An antibody at this site has to cover exposed hydrophobic side chains while also satisfying the acids, amides and backbone groups scattered among them. The surface is a mix of helices and loops on a CheY-like chemotaxis protein from Leeuwenhoekiella. Every structure here, and the effect of every mutation, is inferred by computation rather than measured.

Target: MPETPTTLSVLAVDDNKLNLILLSQLLKLLGLSSDLAYSGAEAIEKAKFNDYQVIFMDIHMPEIDGFMATQEIRKYNQDVLIFALSADTTKPAIQKGLKSGMNAYLSKPITKDRLVAVLKEYLGDAIISLSA

Starting antibody Fv: VH: EVQLVESGGGLIQPGGSLRLSCAASGFTSRSGSMSWVRQAPGKGLEWVSVILPLSSTNYADSVKGRFTISRDNSKNTLYLQMSSLRAEDTAVYYCARRLQIALAYWGQGTMVTVSS VL: DIQMTQSPFTLSASVGDRVTITCRASQSVDDFLNWYQQKPGKAPKLLIYATDNLHSGVPSRFSGSESGTDFTLTISSLQPEDFATYYCQQYSRNRFTFGQGTKVEIK

Heavy and light chain residues carry the prefixes H: and L:, and target residues have none. Numbering is sequential along each chain. Each candidate is made from the best design so far and compared with it.

## Candidate 1: H:L52→P

H:L52, in CDR-H2, lies against L123 and G124 at the end of a target helix. With proline there, computed binding goes down sharply, and no reliable bound structure emerges. Proline probably cannot reach as far as leucine, and beside H:P53 it may distort the loop.

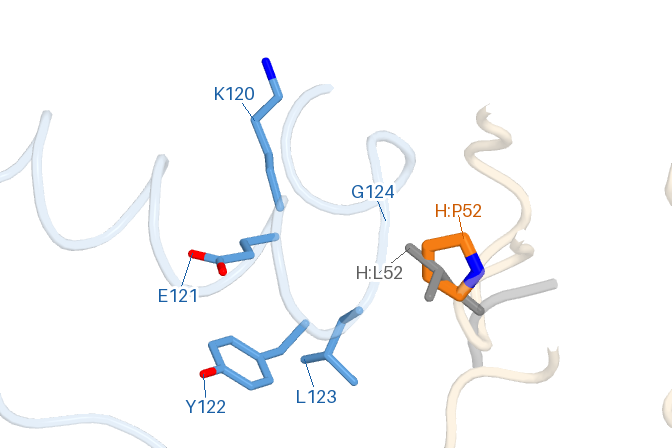
H:L52→P near target residues K120 to G124, with the old side chain gray, the new one orange and the target blue. Dashes in these pictures mark polar contacts in a single prediction; a bond that most other predictions lack is treated as absent in the text.

## Candidate 2: H:P53→L/H:L54→T

H:P53 touches L123. H:L54 nestles among T6, L123, A126 and I127 and makes a backbone hydrogen bond with L123. The candidate ranks lower.

H:L53 adds contact with Q53, but H:T54, though still bonded to L123, gives up T6 and A126. Several CDR-H1 contacts also disappear. Poorer hydrophobic coverage or a looser loop could be responsible.

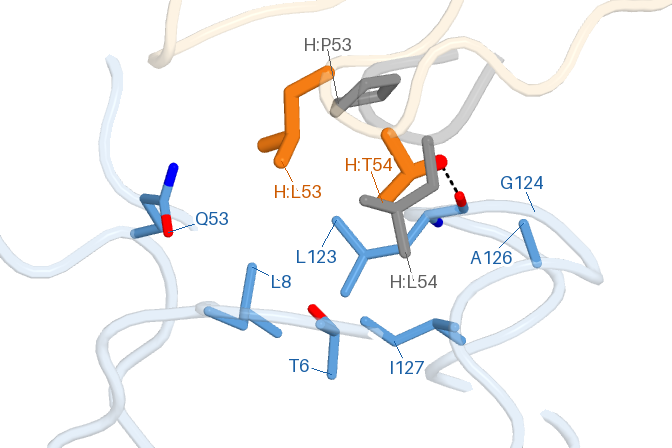
H:P53→L/H:L54→T among target residues including Q53, L123, A126 and I127.

## Candidate 3: H:S56→D/L:F96→Y

H:S56 rests on G124 from CDR-H2, while L:F96 in CDR-L3 has no consistent target contact. Predicted affinity increases, and both mutations are carried forward.

H:D56 keeps G124, extends to D125 and hydrogen-bonds to its backbone, which may outweigh having two acids close together. L:Y96 remains out of contact, but an indirect contribution cannot be excluded.

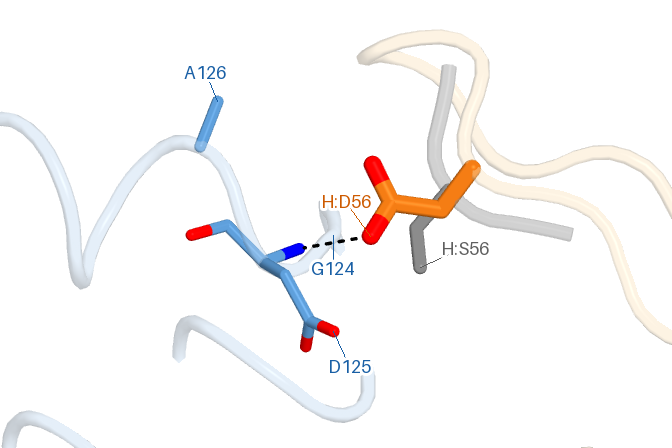
H:S56→D beside G124, D125 and A126.

## Candidate 4: H:S31→F

H:S31, in CDR-H1, hydrogen-bonds to D79 and the Q53 backbone and touches L81. Computed binding goes down. The phenylalanine finds no lasting contact, and neighboring H:R30 loses its hydrogen bonds to D51 and Q53. In this pose the ring seems to dismantle a polar network without replacing it.

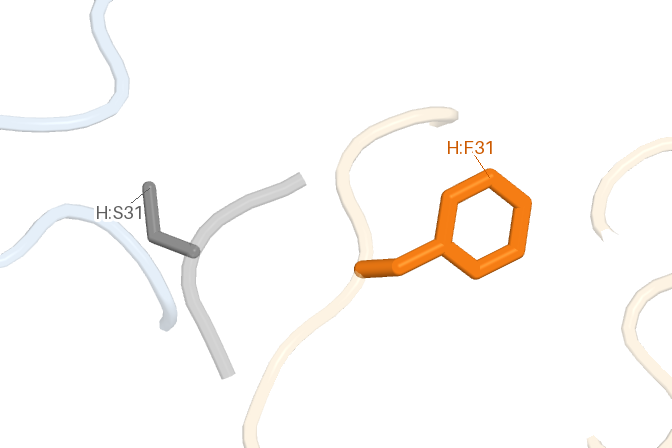
H:S31→F, with the old binder laid onto the new pose and no target residue near enough to draw.

## Candidate 5: L:N53→I

L:N53, in CDR-L2, hydrogen-bonds to Q95 and touches K99. This candidate ranks higher and becomes the best design so far.

L:I53 lies against both L98 and K99, and L:D52 takes over the bond to Q95. Isoleucine plausibly suits the leucine and the lysine's hydrocarbon stem, at little cost because Q95 still has a partner.

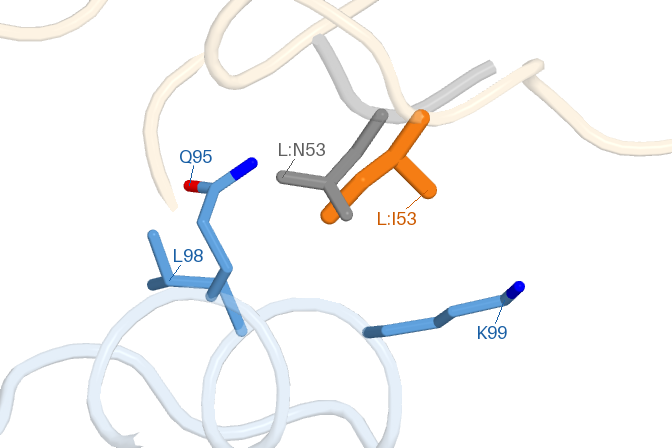
L:N53→I next to Q95, L98 and K99.

## Candidate 6: H:L54→V

H:L54 currently covers L123, A126 and I127 and bonds to the L123 backbone. Predicted affinity decreases with valine. All these contacts persist, so they do not explain the result. Like the threonine tried earlier, valine is shorter and branches near the backbone, and it may fill the space less well.

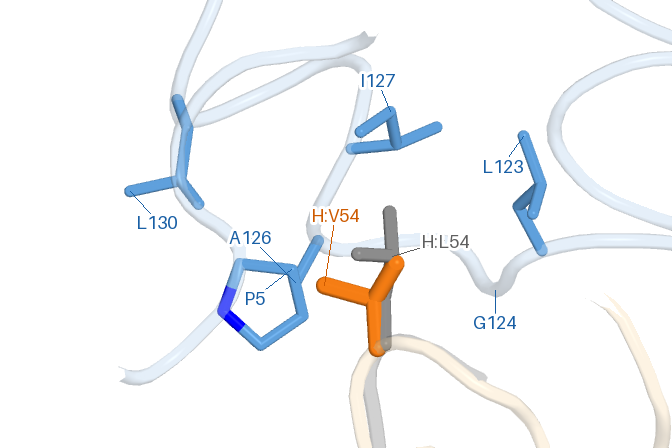
H:L54→V with nearby target residues including L123, A126 and I127.

## Candidate 7: H:S31→F/H:N58→K

H:S31 now bonds to the Q53 backbone and touches V80 and L81. H:N58, in CDR-H2, has no regular partner on the target. Computed binding goes up, and the pair is kept.

This time H:F31 settles against L8 and Q53. H:R30 lets go of Q53, while H:T28 gains hydrogen bonds to N77 and D79, suggesting that CDR-H1 has repositioned. H:K58 makes no steady contact. Phenylalanine alone ranked lower in candidate 4, so its value probably depends on context, whether H:K58, the newly added L:I53 or both.

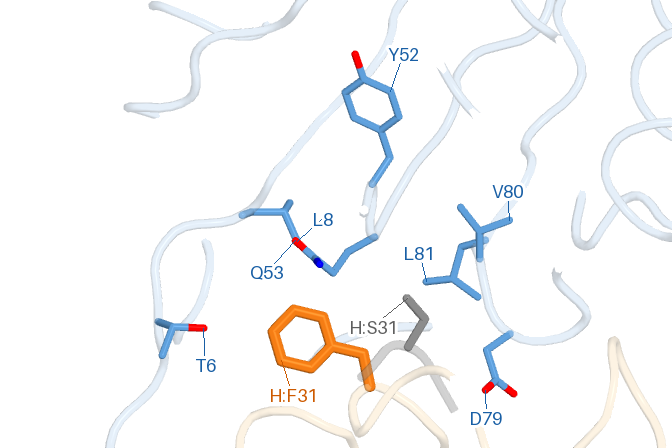
H:S31→F among target residues including L8, Q53, D79 and L81.

## Candidate 8: L:Y91→D

L:Y91 reaches from CDR-L3 to hydrogen-bond with E121. The candidate ranks far lower. L:D91 does not engage the target, and the H:T28 bonds to N77 and D79 vanish too. Aspartate is probably too short, and it offers negative charge where the glutamate needs a hydrogen-bond donor.

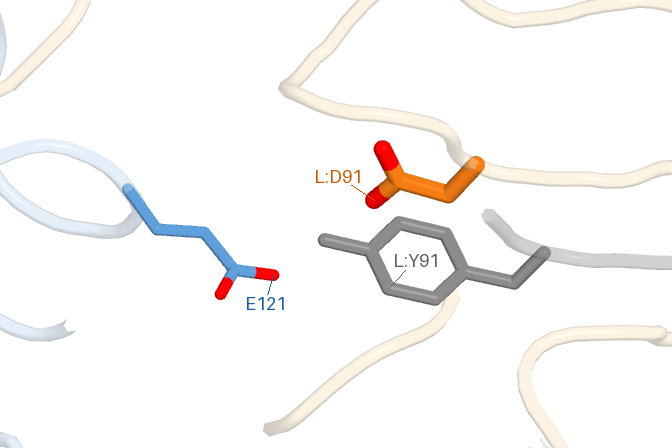
L:Y91→D near E121.

## Candidate 9: H:L52→A/H:L99→S

H:L52 covers L123 and G124, and H:L99 in CDR-H3 leans on Q78. Predicted affinity decreases steeply, and the binder has no dependable placement. Both mutations remove hydrophobic bulk. Losing H:L52 is a plausible cause given candidate 1, though the two effects are not separated.

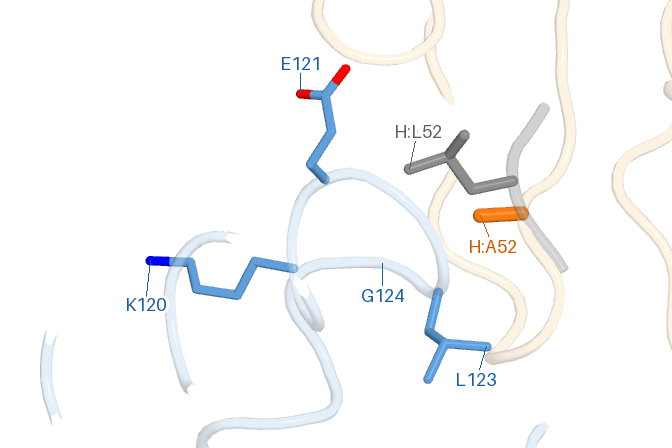
H:L52→A near K120, E121, L123 and G124.

## Candidate 10: H:F31→R/L:A50→K

H:F31 sits on L8 and Q53, and the backbone of L:A50 in CDR-L2 bonds to Q95. Computed binding goes down by a wide margin, leaving no trustworthy complex to inspect. Arginine may be a poor partner for L8, and lysine may crowd the helix that carries Q95 and the positively charged K99.

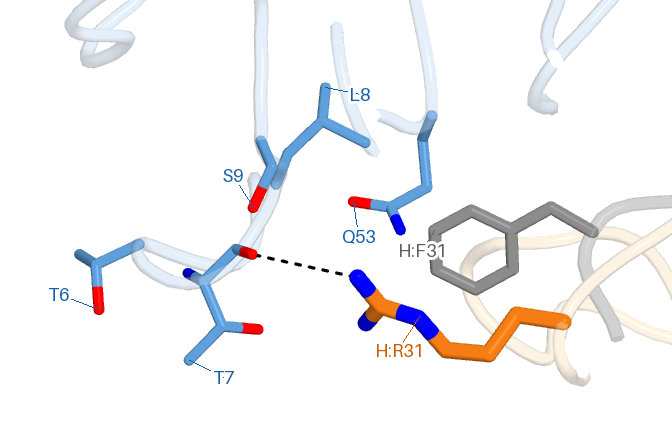
H:F31→R near T6, T7, L8, S9 and Q53.

## Candidate 11: H:L52→M

Here the leucine against L123 and G124 gives way to a similarly sized, unbranched side chain. The design ranks lower. H:M52 keeps both contacts and adds Y122, and H:D56 gains a bond to the A126 backbone, so lost contacts are not the cause. Together with proline and alanine, this suggests that leucine's shape matters as well as its bulk.

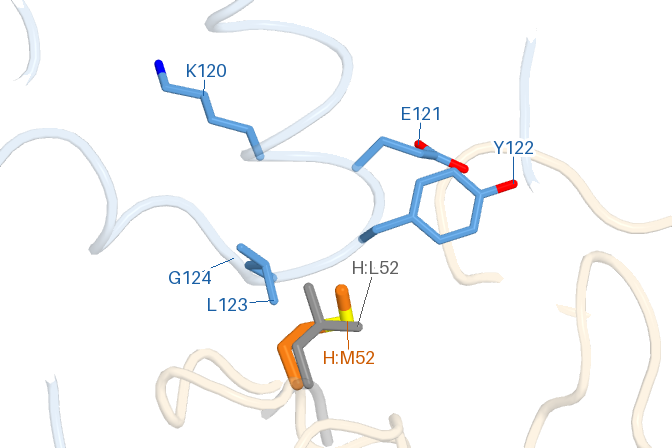
H:L52→M beside target residues K120 to G124.

## Candidate 12: L:N94→Y

L:N94, in CDR-L3, hydrogen-bonds to the E121 backbone. There is a large decrease in predicted affinity.

Tyrosine lies against E121 without making that bond. H:K58 gains a salt bridge to D125, but H:T28 loses its bond to N77 and one to D79. The ring may both forfeit a polar anchor and shift the whole binder.

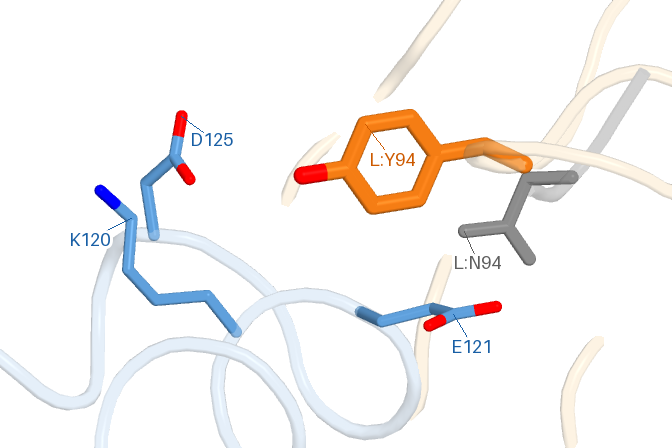
L:N94→Y near K120, E121 and D125.

## Candidate 13: H:L99→K/L:D52→S

H:L99 touches Q78, and L:D52 hydrogen-bonds to Q95. Computed binding is essentially unchanged, so neither mutation is kept.

H:K99 hydrogen-bonds to Q78, and L:S52 preserves the Q95 bond. L:F32 and L:I53 pick up extra contacts along the Q95 helix. Both mutated positions appear tolerant when their partners stay engaged, although opposite effects could be cancelling.

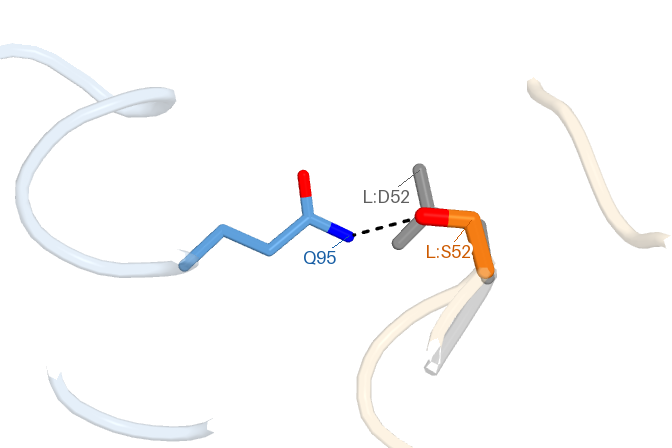
L:D52→S beside Q95.

## Candidate 14: H:F31→R/H:D56→S

H:F31 contacts L8 and Q53, while H:D56 spans G124 and D125 and bonds to the D125 backbone. This pair ranks lower.

H:R31 hydrogen-bonds to Q53 but leaves L8, and H:T28 loses its side-chain bonds to N77 and D79. H:S56 retains the bond to D125 with less packing. Both candidates carrying H:R31 rank lower, which fits a cost to uncovering L8, but neither tests arginine alone.

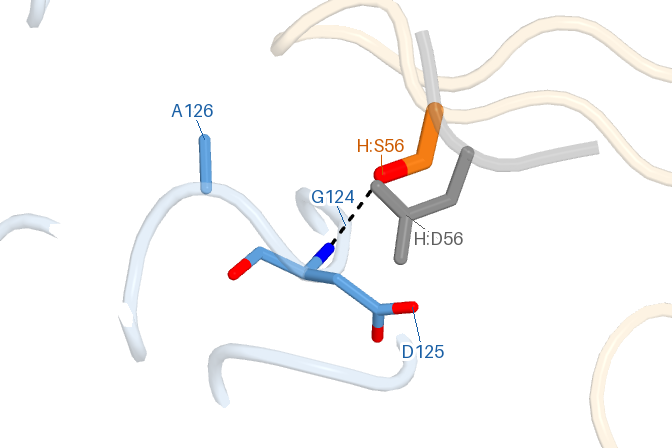
H:D56→S beside G124, D125 and A126.

## What the target wants

The best design overall is candidate 7, which carries H:S31→F/H:S56→D/H:N58→K/L:N53→I/L:F96→Y. It ranks far higher than the start, and its interface is modelled with confidence.

Final sequence: VH: EVQLVESGGGLIQPGGSLRLSCAASGFTSRFGSMSWVRQAPGKGLEWVSVILPLSDTKYADSVKGRFTISRDNSKNTLYLQMSSLRAEDTAVYYCARRLQIALAYWGQGTMVTVSS VL: DIQMTQSPFTLSASVGDRVTITCRASQSVDDFLNWYQQKPGKAPKLLIYATDILHSGVPSRFSGSESGTDFTLTISSLQPEDFATYYCQQYSRNRYTFGQGTKVEIK

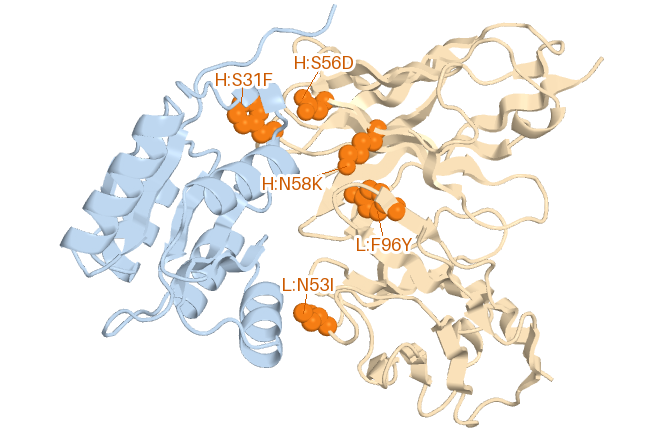
The final complex, with the target pale blue, the binder pale orange and the side chains that differ from the start as orange spheres.

The predictions favor well-fitted hydrophobic side chains at two places: leucines at H:52 and H:54 over the L123 to I127 patch, and isoleucine at L:53 against L98 and K99. Around E121 they favor hydrogen-bond donors, with tyrosine at L:91 and the compact asparagine at L:94.

Phenylalanine at H:31 against L8, and aspartate at H:56 against the D125 backbone, are favored only in combination with other mutations. D79 is held by H:T28, H:S29 and a salt bridge from H:R97, and H:Q100 bonds to the L98 and M102 backbone, though none of these four binder residues is varied. H:99 and L:52 appear to offer some freedom.

The predictions argue against shortening or reshaping the CDR-H2 leucines, putting an acid at L:91, or placing a bulky ring at L:94. Long positive side chains at H:31 and L:50 also look unfavorable, though the evidence comes only from paired mutations.